Interviewer: Which surface of the target does this nanobody cover?

Designer: It lies across several strands and adjoining loops of a Rieske domain-containing protein from the Bacteroidota/Chlorobiota group, where hydrophobic and charged side chains mix. All structures here are predicted, and the outcomes come from scoring their interfaces, not from measurement.

Interviewer: The target sequence is: MSDFFHFPKKKINGTEYWEILDRDKLSEKKGVRVVLGDDFEYQIAVFLVNGKTYAVSNICPHRHQEKIFEGFIRENDKVMCPLHGWTYFLATGENTNPNQGVGSIQTFNLIELEGKIYLEKPEIKIPKWRNI

The starting nanobody is: QVQLQESGGGLVQPGGSLRLSCSASGSSSGFWLMGWYRQALGKQRELVANINSDGDTLYIDSVKGRFTISRDNAKNMVYLQMNSLKPEDTAVYFCNAIKRESDDTTYASDYWGQGTQVTVSS

This is the structural model for those sequences.
């Protein structure tokens, strides 16, 4: 069974949030990888772009590499996987070339409170390729 | 200082072939990623193929089996061999090159050519 790591928690209007990162670990210069548990899929990449934070899956659907946090930010709204250059919108996780063989990445909700970054309790879905 | 120049576009009938070339000048170091994008009239620019410095390739599904990307790292050249061309391949094709500024940043330099027209028409 896959388990998430334990994080300090807050509830806001019935929604559980996990304290995953100090705000001062974020910079406009590079992404931050956050490991949420011991399953391969339990990784997110956090970016700060024009003062806004984004969280996406750290797993590139192309070849399933743990590299999105090292990605190149394009036009302030997209991240390019550093291995072969598939590119995804930060806000939605959509691939910029839909229906061309590589799907989208999952996005996650963040809030900033009291100098900390909180992640809305994630539901990470197991990709179909893992179940075959 | 970095300049990309495409060549090899033109008019071709369906089923025909073209070979695109792109030279990159103005950099003393190589490029981390080189590739081809295309933009059809009224549409957004889309990736077609990439090749990294190790020679690993990426193709979008609509061109797999028909297009082949290659590069010459010593000359900073990238090529796109386009076979079995279809009317849907009609677009301006742009060369793209990425130069990573350092291992510590998501910043990289993103360079573009001016484009070369490919028209597939009977």
């Amino acid at each position: 069974m896959s388990d998430f790591f334990h994080f300090p928690k807050k509830k806001i209007n019935g929604t559980e949030y996990w304290e995953i990162l100090d705000r001062d670990k974020l910079s406009e210069k590079k992404g931050v990888r956050v490991v949420l548990g011991d399953d391969f899929e339990y990784q997110i990449a956090v970016f700060l772009v024009n003062g806004k934070t984004y969280a996406v899956s750290n797993i590139c659907p192309h070849r399933h590499q743990e590299k999105i946090f090292e990605g190149f930010i394009r036009e302030n709204d997209k991240v390019m996987c550093p291995l072969h250059g598939w590119t995804y919108f930060l806000a939605t996780g959509e691939n910029t070339n839909p229906n061309q063989g590589v799907g989208s990445i999952q996005t996650f909700n963040l809030i900033e409170l009291e100098g900390k970054i909180y992640l809305e309790k994630p539901e990470i879905k197991i990709p179909k390729w893992r179940n075959i | 200082q970095v300049q990309l120049q495409e060549s090899g576009g033109g008019l071709v009938q369906p089923g025909g072939s073209l070979r695109l070339s792109c030279s990159a000048s103005g950099s003393s170091s190589g490029f981390w990623l080189m590739g081809w994008y295309r933009q059809a009239l009224g549409k957004q620019r889309e990736l077609v193929a990439n090749i990294n410095s190790d020679g690993d390739t990426l193709y979008i599904d609509s061109v797999k089996g028909r297009f082949t990307i290659s590069r010459d790292n010593a000359k900073n050249m990238v090529y796109l061999q386009m076979n079995s061309l279809k009317p849907e391949d009609t677009a301006v094709y742009f060369c793209n090159a990425i130069k990573r500024e350092s291992d510590d940043t998501t910043y990289a330099s993103d360079y573009w050519g001016q484009g070369t027209q490919v028209t597939v028409s009977s």

Numbering runs sequentially along each chain, not by an antibody scheme. What do the binder edits I98F and T105S do in CDR3?

Designer: Their predicted effect is negative. F98 keeps the isoleucine's contact with target M80 and adds target R74, but S105 loses the threonine's hydrogen bond to the target's K29 backbone. Either edit could be responsible. The start remains the working design, on which new edits are made and judged.

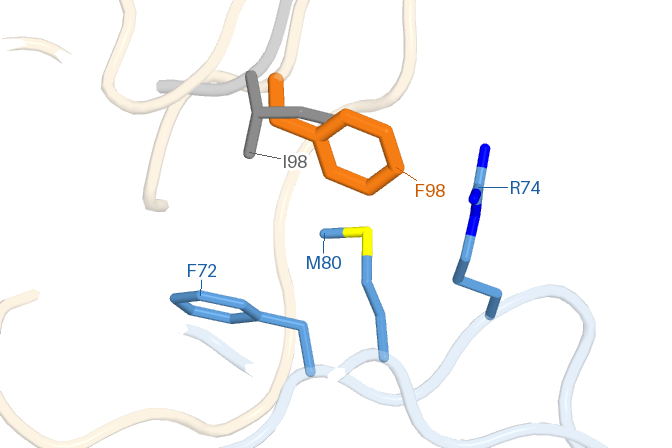
I98F beside target F72, R74 and M80, with the old side chain gray, the new one orange and target residues blue. These views use one predicted model apiece and draw its polar contacts as dashes; only those that persist from model to model count as bonds in the text.

Interviewer: What about Y59L in CDR2 with R100P in CDR3?

Designer: The predicted effect is neutral, so neither is kept. Y59 only grazes target W86, and R100 target E70 and P82. Their replacements make no lasting contact, but there seems little to lose.

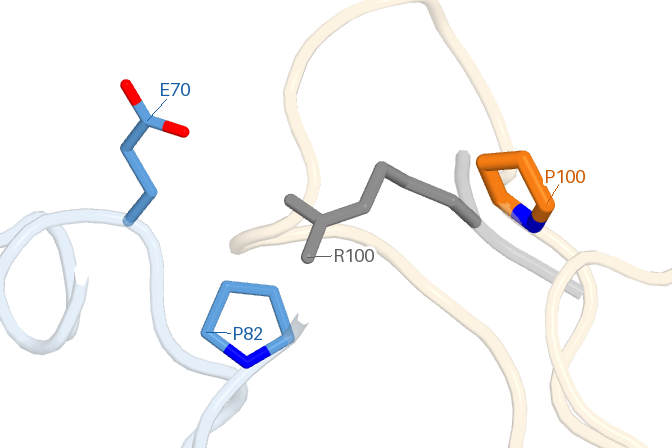
R100P with target E70 and P82.

Interviewer: And T106N with D110E, both in CDR3?

Designer: This pair is superior by the score and enters the working design. N106 keeps the main-chain hydrogen bonds to target K29 and I73. It gives up packing against target K29 and F47, but bonds to the target backbone at G31, F69, E70 and G71, as suits an amide that both donates and accepts. E110 preserves the salt bridge to target R74 while leaving F72.

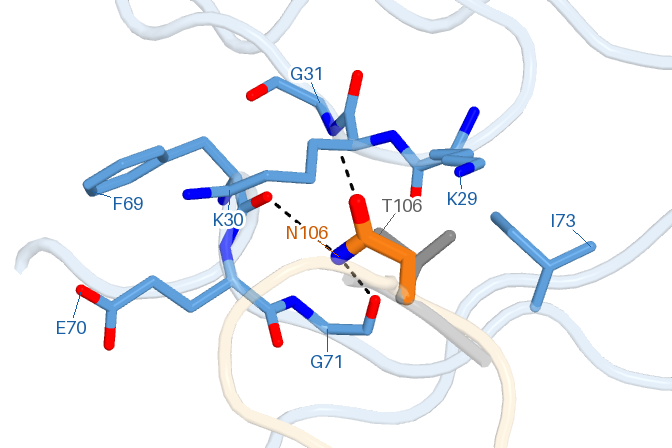
T106N among target K29, K30, G31, F69, E70, G71 and I73.

Interviewer: How do L33S in CDR1 and D56S in CDR2 fare?

Designer: They come out about level by the score and are dropped. Serine 33 loses the leucine's packing against target M80 and H84, while position 56 stays peripheral. Binder L58 gains contact with target G85, which might compensate.

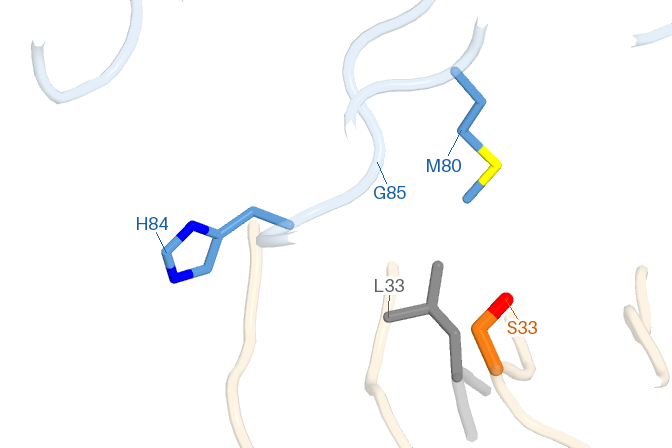
L33S near target M80, H84 and G85.

Interviewer: Suppose W32I in CDR1 accompanies T105S.

Designer: The predicted effect is positive, and both carry forward. The smaller I32 holds target F72 and M80 but releases P82 and L83, and S105 again loses its bond to target K29. Elsewhere, binder Y107 bonds to target E28, and binder A108 pairs backbones with target I73. In the framework, L47 switches its bond from target N97 to Q100, while Y37 and I60 lose contacts. The binder may be settling differently, with CDR3 better seated.

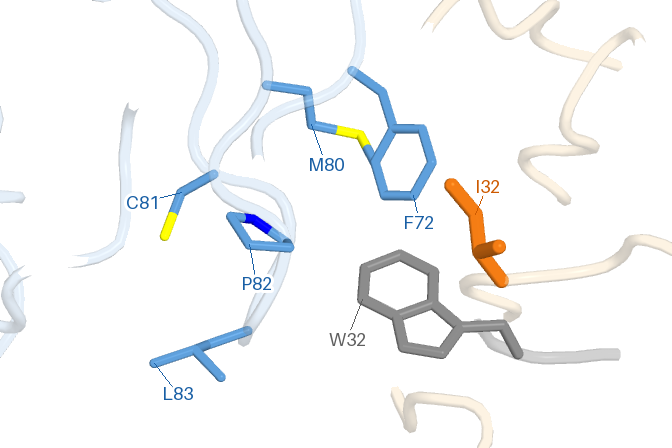
W32I beside target F72, M80, P82 and L83.

Interviewer: What happens with L58A in CDR2 and the reversion N106T?

Designer: That design is far inferior by the score. A58 still meets target H84 but cannot reach W86 as leucine does. T106 retains the asparagine's contacts and adds a bond to the target's E28 backbone. The contacts do not readily explain so large a drop.

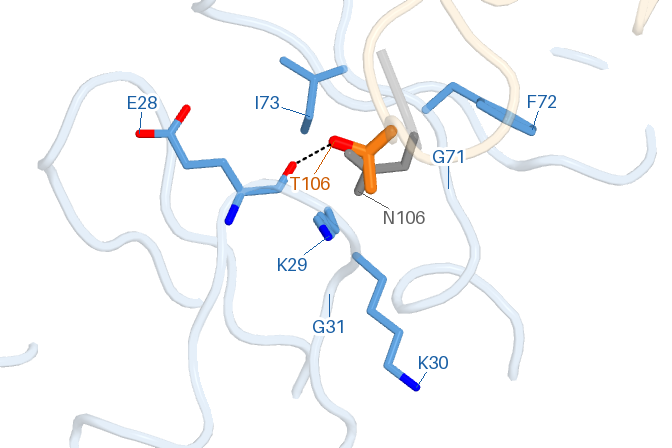
N106T with target E28 to G31 and G71 to I73.

Interviewer: And L33M with T57L in CDR2?

Designer: Here the predicted effect is positive, and the working design takes both. L33 by now rests only against target H84, whereas the longer, flexible methionine spans M80, H84 and G85. Position 57 goes from brushing target H84 to bonding with it through the binder backbone, and binder N52 gains a bond to the target's P82 backbone. Either edit may account for the gain.

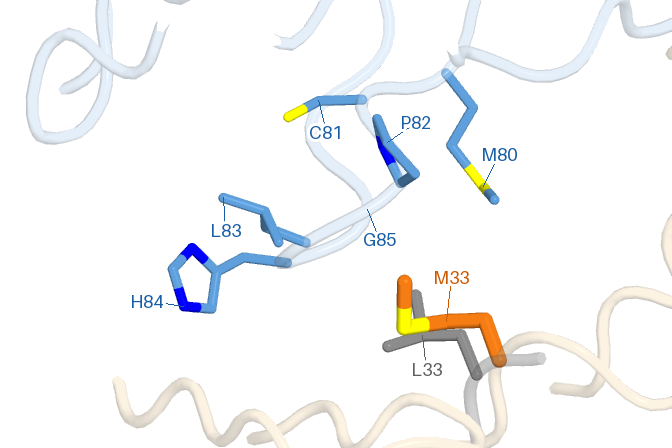
L33M along target M80 to G85.

Interviewer: Back in CDR3, what do S105D and N106Y give?

Designer: A design superior by the score, so both stay. Where asparagine packs against target K29 and K30, tyrosine also reaches E28, G31, F47 and I73. It hydrogen-bonds to the target backbone at S27 and L48, and pairs main chains with E28 and I73. Its ring plausibly fills a pocket while its hydroxyl anchors the tip. D105, now resting against target E28, may contribute too.

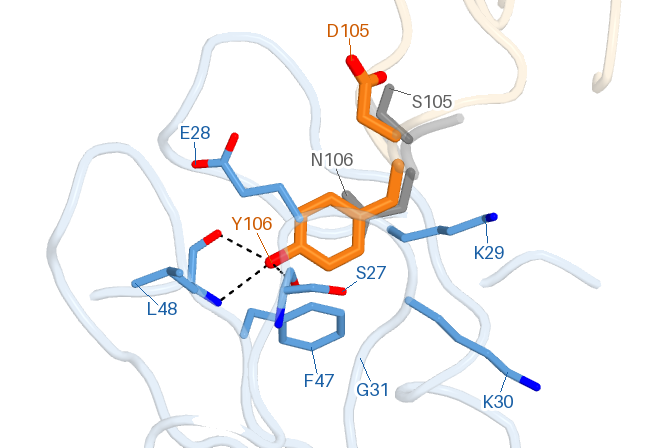
N106Y and S105D with target S27 to G31, F47 and L48.

Interviewer: How about Y106W with its neighbour Y107I?

Designer: The predicted effect is strongly negative. W106 lies against target K30, E70 and F72, without the bonds to S27, E28 and L48, suggesting that it does not fit where tyrosine sits. I107 exchanges a bond to target E28 and packing against E28, V49 and I73 for contact with K29.

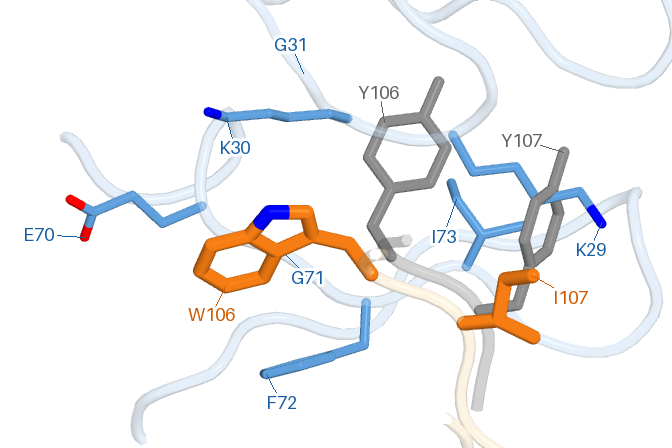
Y106W and Y107I beside target K29 to G31 and E70 to I73.

Interviewer: What follows from M33Y and D56I?

Designer: The result is inferior by the score. Y33 keeps the methionine's partners and adds hydrogen bonds to the target backbone at C81, P82, L83 and G85, while position 56 shifts from target L83 to H84. These contacts leave the decline unexplained: more bonds need not mean a better design.

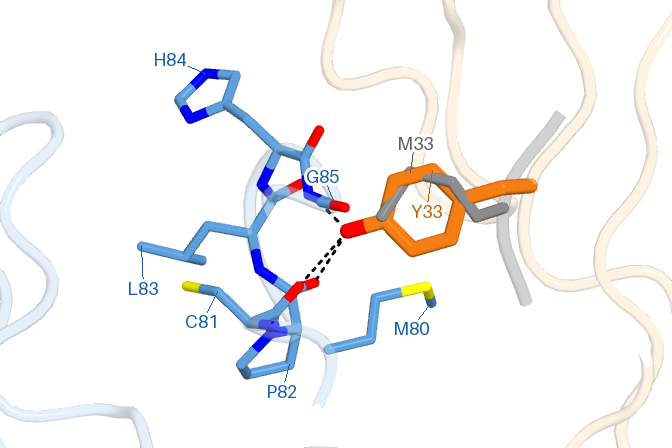
M33Y along target M80 to G85.

Interviewer: And L57F with L58S?

Designer: The score is essentially unchanged, and the working design stands. F57 loses the backbone bond to target H84, and S58 keeps H84 but lets go of target W86. Neither lost contact looks essential, which cautions against blaming the earlier L58A result on W86 alone.

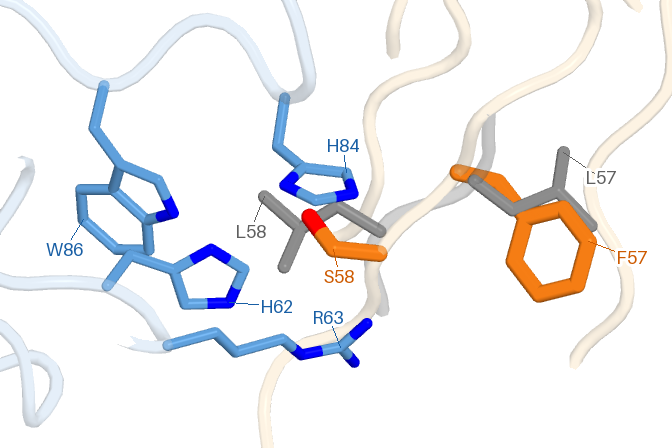
L58S and L57F near target H62, R63, H84 and W86.

Interviewer: What do I98E and A108M do in CDR3?

Designer: Their predicted effect is sharply negative. E98 trades packing against target R74 and M80 for a salt bridge with R74. M108 keeps the backbone pairing with target I73 and adds contact with F72 and M80, while binder I32 loses M80. A charge beside this hydrophobic patch, or crowding by the new methionine, could be the cost.

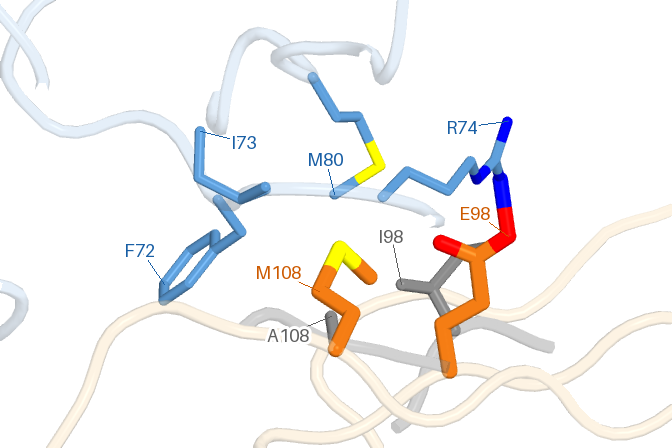
A108M and I98E with target F72, I73, R74 and M80.

Interviewer: How does L58I with Y106V compare?

Designer: It is inferior by the score. Valine preserves the main-chain pairing but falls short of target G31 and F47, and has no hydroxyl for S27 and L48. I58 also swaps target W86 for H62, so the cause is not isolated.

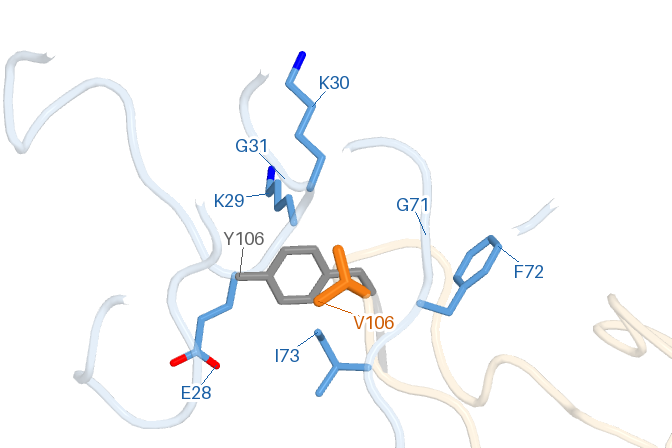
Y106V among target E28 to G31 and G71 to I73.

Interviewer: And Y106W paired with R100A?

Designer: By the score, that is far inferior. A100 loosens the arginine's contact with target F72, and tryptophan again moves toward target E70 and F72, losing the bonds to S27, E28 and L48. With binder Y107 intact this time, tryptophan is the common suspect.

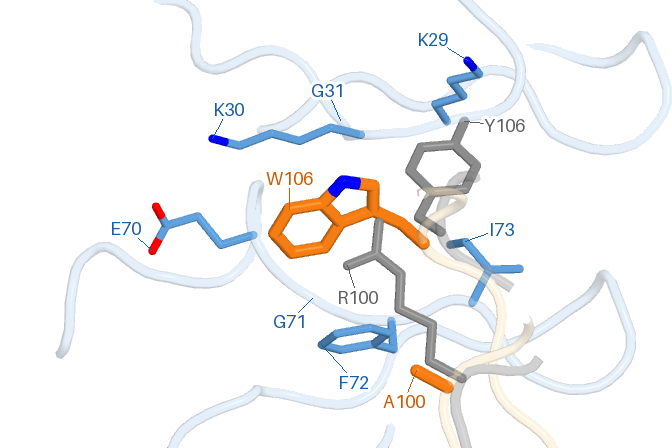
Y106W and R100A beside target K29 to G31 and E70 to I73.

Interviewer: What about D104Q, also in CDR3, with Y106L?

Designer: The predicted effect is negative. Position 104 hardly meets the target either way. Leucine reaches target F47 and keeps the main-chain pairing, but loses packing against E28 and G31 and the bonds to S27 and L48. Hydrophobic bulk alone seems not to replace tyrosine.

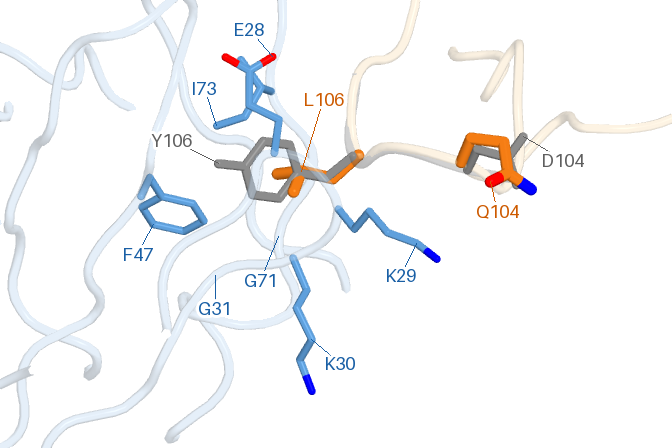
Y106L and D104Q with target E28 to G31, F47, G71 and I73.

Interviewer: And N52F in CDR2 with Y106E?

Designer: That design is far inferior by the score, and its placement is too uncertain to read contacts from. N52F removes an amide that bonds to the target backbone at P82 and L83, and Y106E replaces a closely packed ring with a charge. Either might disrupt the interface.

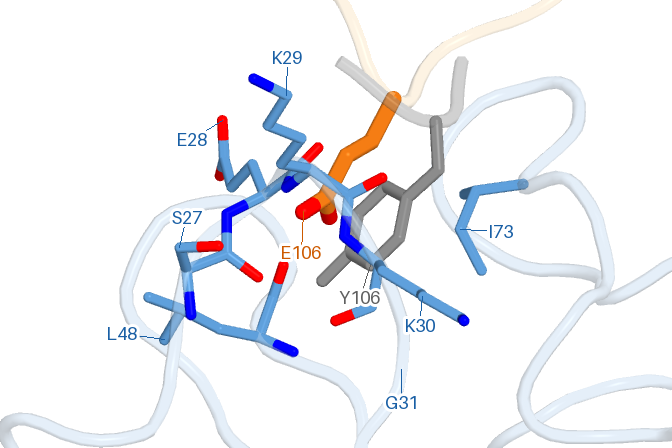
Y106E laid onto the earlier design's pose, with target S27 to G31, L48 and I73.

Interviewer: Which design is best overall?

Designer: The one carrying W32I, L33M, T57L, T105D, T106Y and D110E relative to the start. It is far superior to the start by the score, and its interface is confidently predicted.

Its sequence is: QVQLQESGGGLVQPGGSLRLSCSASGSSSGFIMMGWYRQALGKQRELVANINSDGDLLYIDSVKGRFTISRDNAKNMVYLQMNSLKPEDTAVYFCNAIKRESDDDYYASEYWGQGTQVTVSS

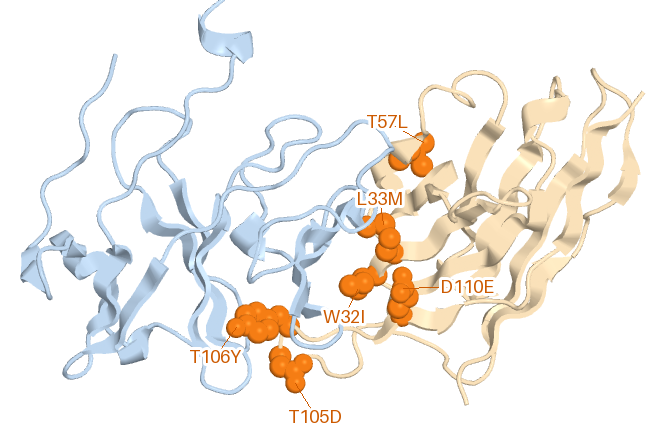
The final complex, with the target pale blue, the binder pale orange and side chains that differ from the start as orange spheres.

Interviewer: So what does this target want from a binder?

Designer: The predictions favor a CDR3 that pairs backbones with target E28 and I73, with tyrosine at 106 packing toward target F47 and bonding to S27 and L48. Alongside it, binder Y107 bonds to target E28, and an acidic residue at 110 meets target R74.

They also favor moderately sized hydrophobic side chains, binder I32, M33 and I98, around target M80. Binder N50 and N52 offer amides to the backbone of the target's P82 to H84 loop, while positions 56 to 59 tolerate some change.

Designs fare worse with tryptophan, valine, leucine or glutamate replacing Y106, with phenylalanine or glutamate at 98, or with tyrosine at 33. Because the edits come in pairs, these warnings are inferences, best supported at 106.